Mutations in a minibinder against shikimate kinase

The target was shikimate kinase from an Actinomycetales bacterium, an enzyme of the pathway that supplies aromatic amino acids. The site combined a largely nonpolar helical surface with neighboring loops and a few charged side chains.

Target sequence: MRPLALVGPPGSGKTAVGRLVAERRGLTFVDLDEAVAERHGHLGDLLLEGGSAAVAERALSTLREVLAEGTVVAVSSAVAGGEAARSALHGADVVYLASDLAHTFRRSGLNAPQPVSLFGSRAVWKALLDERDPGYRSLAGTVVAVGSLGLEEVADAVEEAVPR

Starting binder, 76 residues: NNSSPNAELIKVEEFGGDKDPIILVIFKLSPKVKIKSEKDADKEAKEIMKHFELDKKAKYRVKYDKDTRTLKIYLQ

Predicted complex (target, then binder):
């Protein structure tokens, strides 16, 4: 089975949906941010010492290591487009979990609580979505609009986009 | 919007996933704003955070790059 990569901004449900799809299909689930932290240490220190570029470089390197047949990867938001990201995702099915500001702020329990509550700002969140959306669309073979869908409905749509 | 009187929001990044998220918010400062010290940078960051409703965060750090006139605010 081709690797499955879920891309999208914070609060899009990559982790929860990815974990559920992996469980349903008996696949390995990897959260890329966690995998980066395990290999490279505290992300805050890395970011402060080497900046966003250092984090992105490690995210891409780690992505190449974990992206394997029989794996579902929730891709770090640090990987948001460009040739290096496209190269690292070569051979994978890539699904973009697209959300909007209104649904992100209204959702409970699936897509939003942790990243949205940490921002607190609709303006900052909109800026993130607007900046990232073209990059995610350029990487993805399929876009799933999460809208008001529940966790299982989003997972169903992802699985339909990526047949066995 | 993406602007305050003295600054434009140019980028938002998130790291650390659900467990230890770090939010990086990057602003381009107006040429009329002068940052001569870390105290100046912190003062400007507080004004920006208030405008964008980010002052709810308990912890933050600030870095200013004078060559690019960018102010980076790290929120945890």
């Amino acid at each position: 089975m081709r690797p499955l990569a879920l891309v999208g901004p914070p609060g899009s449900g990559k982790t929860a949906v990815g974990r559920l799809v992996a469980e349903r299909r008996g696949l390995t689930f990897v959260d890329l941010d966690e995998a980066v932290a395990e290999r490279h240490g505290h992300l805050g220190d890395l970011l402060l010492e080497g900046g966003s570029a250092a984090v992105a470089e490690r995210a891409l390197s780690t992505l190449r290591e974990v992206l394997a047949e029989g794996t579902v990867v929730a891709v770090s938001s640090a990987v948001a487009g460009g040739e290096a990201a496209r190269s690292a995702l070569h051979g994978a099915d890539v699904v973009y979990l697209a959300s909007d500001l209104a649904h992100t702020f209204r959702r409970s329990g699936l897509n939003a609580p942790q990243p949205v509550s940490l921002f607190g700002s609709r303006a900052v969140w909109k800026a993130l979505l607007d900046e990232r959306d073209p990059g995610y669309r350029s990487l993805a073979g399929t876009v799933v609009a999460v809208g008001s869908l529940g966790l299982e409905e989003v997972a169903d749509a992802v699985e339909e986009a990526v047949p066995r | 919007n993406n602007s305050s009187p003295n600054a434009e929001l140019i980028k938002v990044e998130e790291f650390g996933g659900d467990k230890d998220p770090i939010i990086l918010v990057i602003f381009k400062l107006s040429p009329k704003v002068k940052i001569k010290s870390e105290k100046d940078a912190d003062k400007e960051a507080k004004e920006i955070m208030k405008h964008f409703e980010l002052d709810k965060k308990a912890k933050y750090r600030v870095k200013y790059d004078k060559d690019t006139r960018t102010l980076k605010i790290y929120l945890q």

The binder's first strand ran past target P10, V55, A78, V124, L128 and E131. Other strands met target L47, L48 and F119, and the end of the binder's helix lay by target S121. All structures and outcomes here were computed, and none was measured. Each design was made from the best one so far, called the parent, and compared with it. Mutations always refer to the binder.

Design 1. E14W+Q76Y changed a first-strand glutamate that packed on target P10 and a fourth-strand glutamine that grazed target H42. The design ranked level with the parent and was not kept. W14 reached target P10, P115, W125 and L128, but Y76 made no steady contact, and binder G17 lost its backbone hydrogen bond to target D33. The added aromatic packing brought no net benefit.

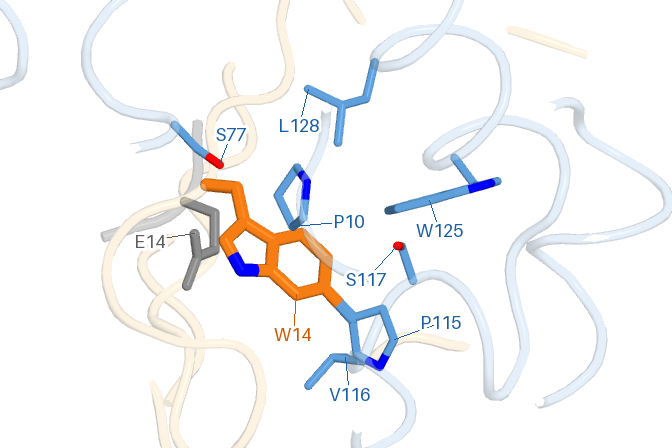
E14W near target P10, P115, W125 and L128, with the old side chain gray, the new one orange and target residues blue, as in all close-ups. These views use one predicted model apiece and draw its polar contacts as dashes; some don't hold up in repeat predictions, and the text doesn't count them.

Design 2. G17P replaced the loop glycine whose backbone hydrogen-bonded to target D33. Predicted binding was about the same, and the parent stayed. Proline restricts the backbone and has no amide hydrogen to donate, but the model gave no reliable pose in which to judge those effects.

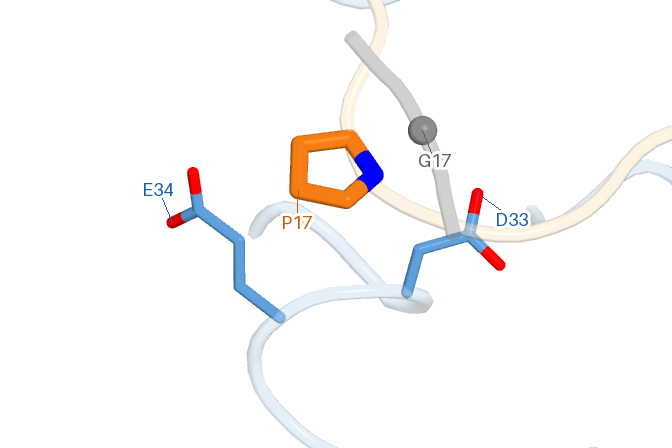
G17P beside target D33 and E34.

Design 3. K57D reversed the charge of a loop residue that only brushed target L118. The ranking hardly moved, so the mutation was dropped. D57 had no steady target contact, suggesting that this position lay too far out for its charge to matter.

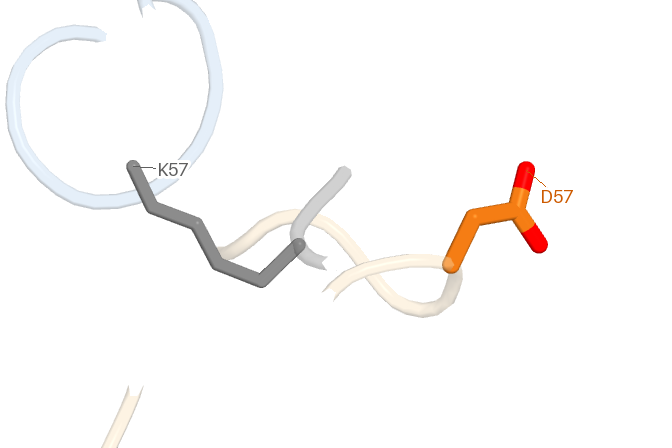
K57D, with the old binder laid onto the new pose and no target residue near enough to draw.

Design 4. G16N+Y74M altered a loop glycine lightly touching target D33 and L43, and a fourth-strand tyrosine packed on target L47 and L48. The pair was computed to be neutral and was not retained. The binder shifted, leaving N16 grazing target D33 and M74 on target G44 and L48. New packing on target W125, L47 and L118 may have offset the loss of a contact with target V124 and of hydrogen bonds to target S121 and L48.

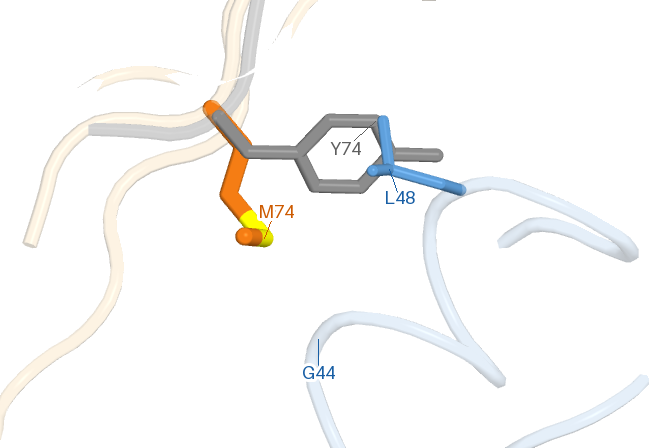
Y74M by target G44 and L48, with the old binder laid onto the new pose.

Design 5. L54I swapped a loop leucine resting on target V124 for its isomer. This design ranked higher and became the parent. I54 kept the contact, while neighboring binder D55 gained packing and a backbone-to-backbone hydrogen bond with target F119. Isoleucine branches closer to the main chain than leucine does, which may have settled the loop into a shape suited to that pairing.

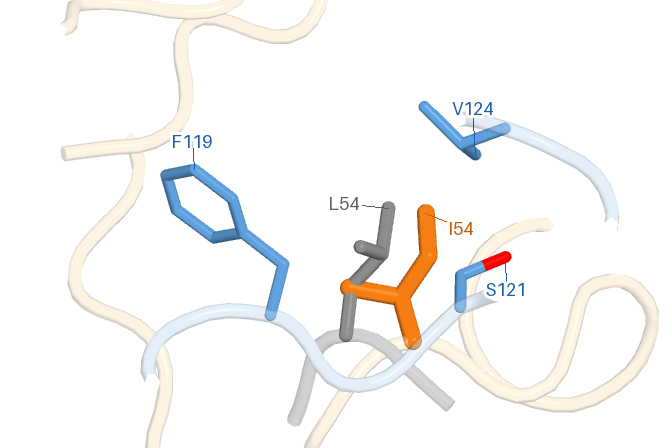
L54I among target F119, S121 and V124.

Design 6. D55S shortened the loop residue that packed on target F119 and paired with its backbone. Predicted binding was essentially unchanged, and D55 stayed. Serine preserved both interactions, though binder D18 lost contact with target P113. A bond between backbones does not require a carboxylate, which probably explained the tolerance.

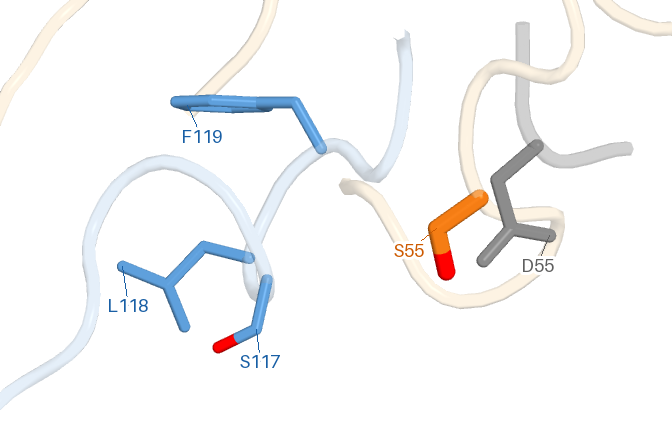
D55S alongside target S117, L118 and F119.

Design 7. F52M+L75F changed a helix residue that packed on target A123 and hydrogen-bonded through its backbone to target S121, plus a fourth-strand leucine on target F119. The result was a predicted loss, and the pair was discarded. The binder could not be placed with confidence. Removing one ring or crowding in another could have been responsible, but neither mutation was tested alone.

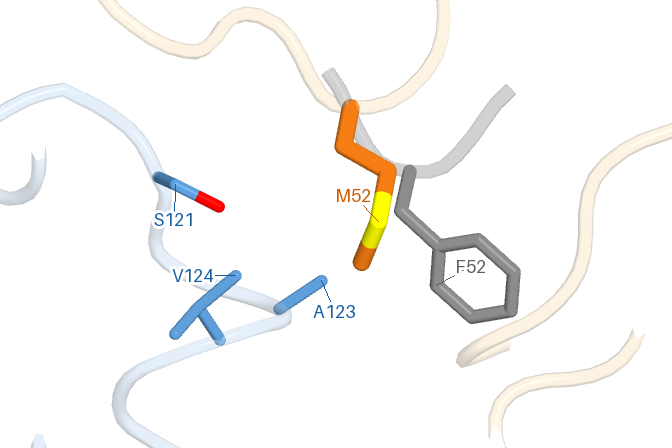
F52M near target S121, A123 and V124.

Design 8. I54W put the largest side chain at the loop position touching target V124. It ranked lower, so isoleucine remained. No dependable pose emerged, though an indole may simply have been too bulky for a spot that accommodated leucine and isoleucine.

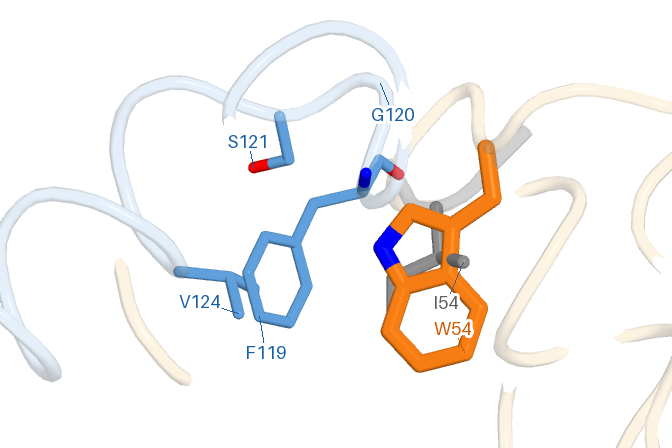
I54W with target F119, G120, S121 and V124.

Design 9. E14D removed one methylene from the first-strand glutamate, which in this parent packed on target P10, S77 and L128 and hydrogen-bonded to S77. Predicted binding was far stronger, and the mutation was carried forward. D14 still packed on target P10 and L128 and bonded to S77, and it added a salt bridge and a backbone hydrogen bond with target R132. The charge was unchanged, so the likely advantage was geometric: the shorter side chain placed its carboxylate where the arginine could meet it.

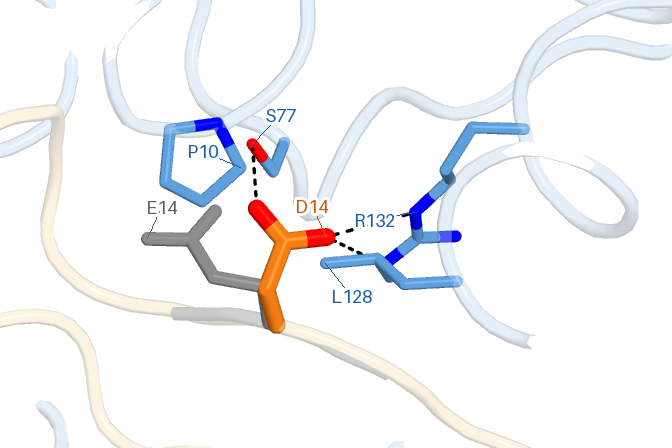
E14D among target P10, S77, L128 and R132.

Design 10. D14T exchanged that aspartate, bonded to target S77 and R132, for a neutral residue of similar size. The mutation was computed to be unfavorable and was not kept. T14 packed on target P10, S77 and L128 but lost the hydrogen bonds and salt bridge, and a new contact between binder V25 and target V124 did not compensate. The position appeared to need negative charge as well as short reach.

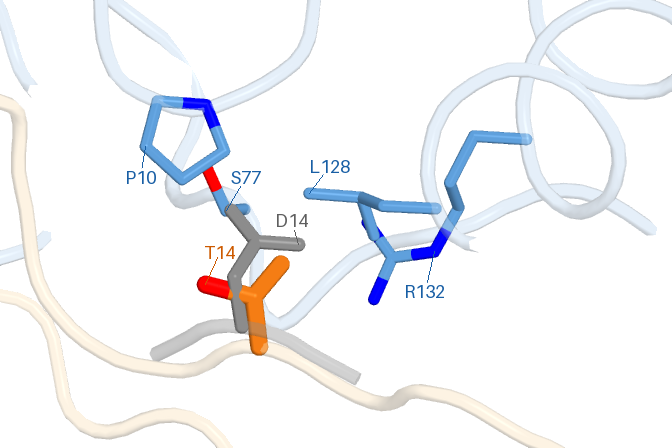
D14T near target P10, S77, L128 and R132.

Design 11. R61I replaced a third-strand arginine lying against target L48. There was no clear predicted gain or loss, and the parent was retained. I61 packed on the same leucine, and binder V25 picked up target V124. The arginine had probably been supplying mainly nonpolar surface, which isoleucine could also offer.

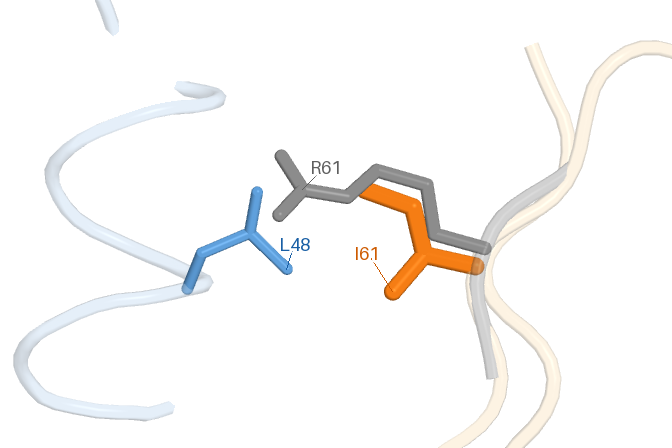
R61I against target L48.

Design 12. F15Y+I54G added a hydroxyl to the first-strand ring packed on target L47, S52, V55 and A78, and removed the side chain on target V124. Predicted binding was weaker, and the pair was dropped. Y15 kept the ring's contacts, but G54 made no steady contact and the binder shifted. The backbone hydrogen bonds from binder F52 to target S121 and binder D55 to target F119 disappeared, as did a bond from binder D18 to target G11. A loop loosened by glycine was a plausible cause, although I54G was not isolated.

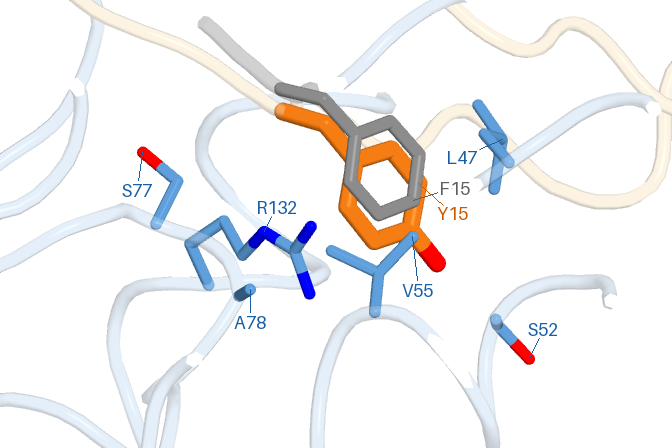
F15Y among target L47, S52, V55 and A78.

Design 13. R61H introduced a ring in place of the arginine on target L48. This ranked about even with the parent, which kept R61. Histidine packed on the leucine much as arginine and isoleucine had, suggesting that the contact was undemanding about shape and charge.

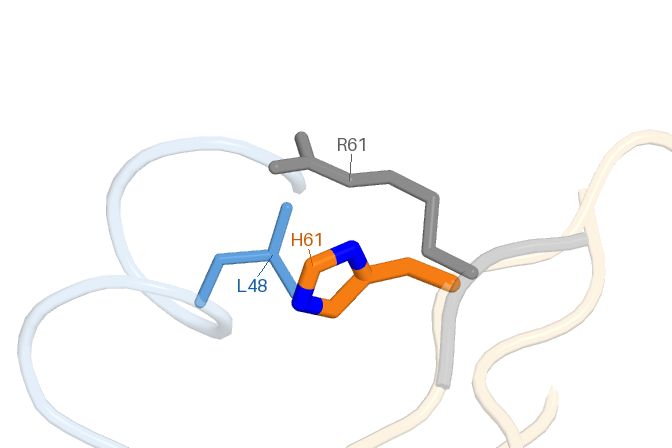
R61H against target L48.

Design 14. V12M lengthened a first-strand valine packed on target A127 and L128. A large predicted loss followed, and valine stayed. The model found no trustworthy pose, so the reason was uncertain. Valine is compact and favors strands, whereas methionine may have needed more room than the facing target helix allowed.

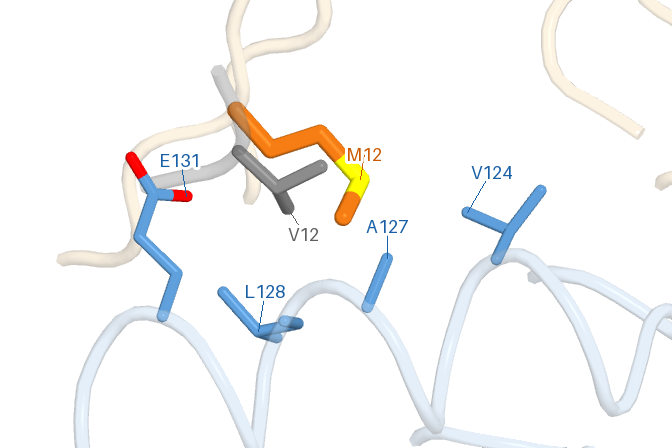
V12M facing target V124, A127, L128 and E131.

Design 15. K11R+P21L changed a first-strand lysine packed on target E131 and a loop proline packed on target P10. The pair was computed to be favorable and became the parent. Both new residues kept those partners, and binder V25 gained target V124. However, binder D18 lost its hydrogen bonds to the backbone of target G11, K14 and T15, and binder E13 came near the like-charged target E131. These contacts did not readily explain the improvement or show which mutation caused it.

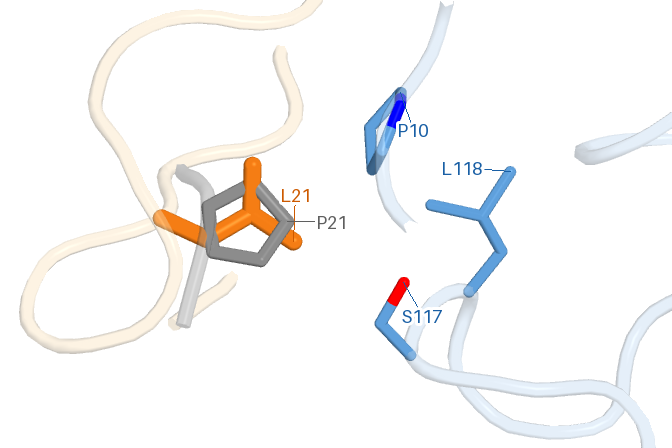
P21L near target P10, S117 and L118.

Design 16. F15Y+D18K modified the ring on target L47, S52, V55 and A78 and reversed the charge of a loop aspartate that now had no steady target contact. The design ranked higher, and both mutations were carried forward. Y15 kept the same partners and K18 found none, while binder E13 lost its hydrogen bond to target S52 and binder V25 left target V124. The contacts left the predicted gain unexplained. Tyrosine was at least compatible with this pocket, which pointed further toward I54G as the difficulty in design 12.

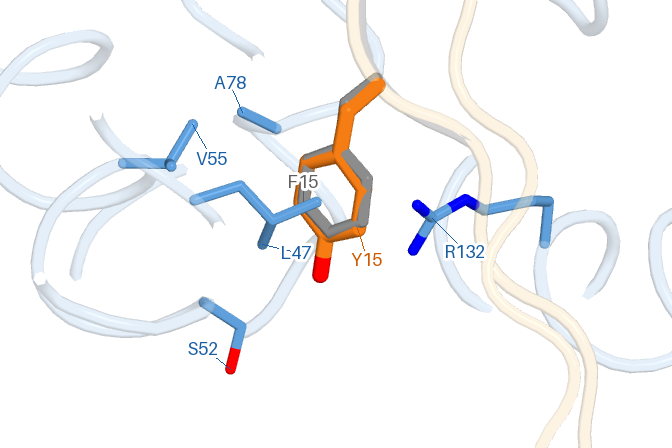
F15Y with target L47, S52, V55, A78 and R132.

Design 17. G16Y placed a large ring on the loop glycine that skimmed target D33 and L43. Predicted binding was much weaker, so the parent stood. Y16 packed on target D33 and binder K18 reached target H42, but binder D14 lost its backbone hydrogen bond to target R132 and binder Y15 lost target S52. The new side chain seemed to have displaced the end of the first strand.

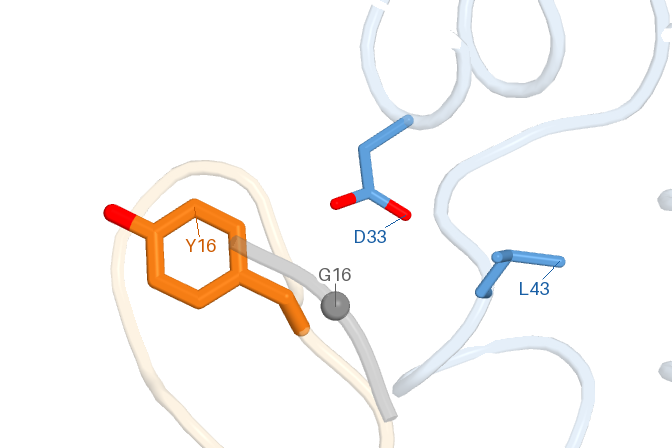
G16Y beside target D33 and L43.

Design 18. Q76S trimmed the binder's last residue, which had only glancing contact with target F119. The ranking was little changed, and the mutation was not adopted. S76 was equally peripheral, so it probably contributed little either way, although binder Y15 lost contact with target S52.

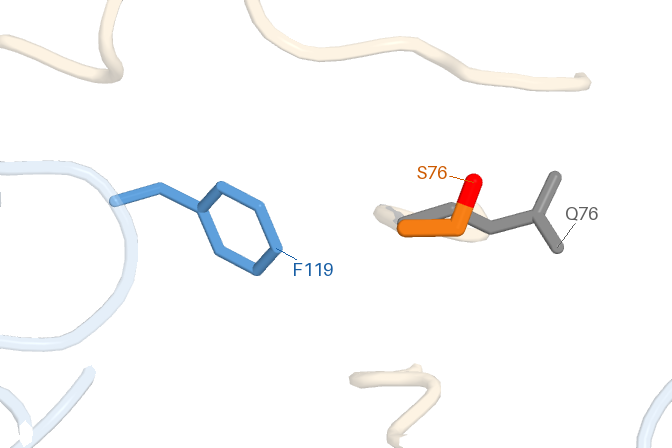
Q76S near target F119.

Design 19. G16A added just a methyl group to the glycine near target D33 and L43. It ranked far lower and was not kept. A16 packed on target D33 and formed backbone hydrogen bonds with target L43 and G44, yet binder D14 again lost its backbone bond to target R132, and binder Y15 again lost target S52. Since alanine and tyrosine fared alike, backbone shape may have mattered more than bulk. Asparagine adopts glycine-like conformations more readily, which could explain its tolerance in design 4, though that involved another parent and a second mutation.

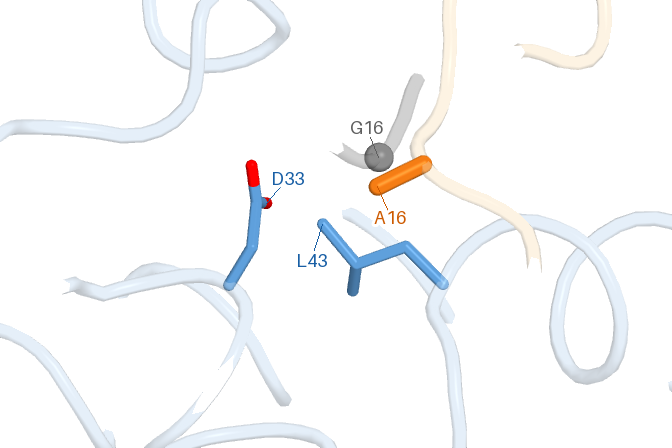
G16A beside target D33 and L43.

The best design overall was design 16, carrying K11R+E14D+F15Y+D18K+P21L+L54I. It ranked far higher than the starting binder, and its interface was predicted with confidence.

Final sequence: NNSSPNAELIRVEDYGGKKDLIILVIFKLSPKVKIKSEKDADKEAKEIMKHFEIDKKAKYRVKYDKDTRTLKIYLQ

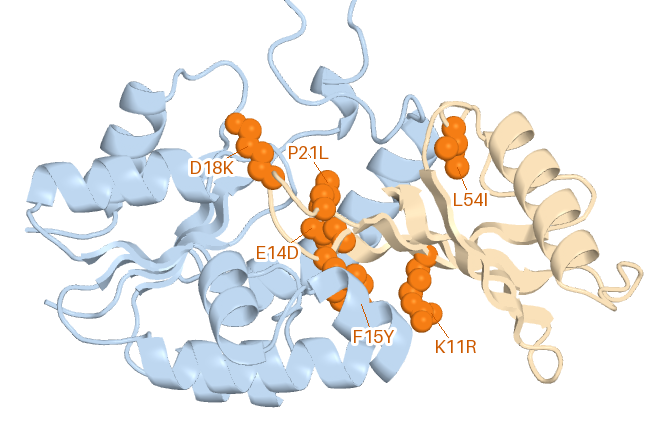
The final complex, with the target pale blue, the binder pale orange and side chains that differ from the start as orange spheres.

Against this target, the predictions favored a closely fitted first strand: a compact valine at binder position 12 against target V124, A127 and L128, an aspartate at 14 bonded to target S77 and R132, and an aromatic ring at 15 on target L47, V55 and A78. Glycine was favored at 16, apparently to keep that strand seated. They also favored isoleucine at binder position 54 on target V124, flanked by backbone hydrogen bonds from binder 52 to target S121 and binder 55 to target F119. Binder Y74 and L75 supplied further packing on target L47, L48 and F119, while the side chains at binder 55, 57, 61 and 76 tolerated the changes tried.

The predictions argued against methionine at binder position 12, a longer or uncharged residue at 14, alanine or tyrosine at 16, tryptophan and probably glycine at 54, and the pair F52M+L75F. Extra contacts were not favored when they came at the expense of the bonds to target R132.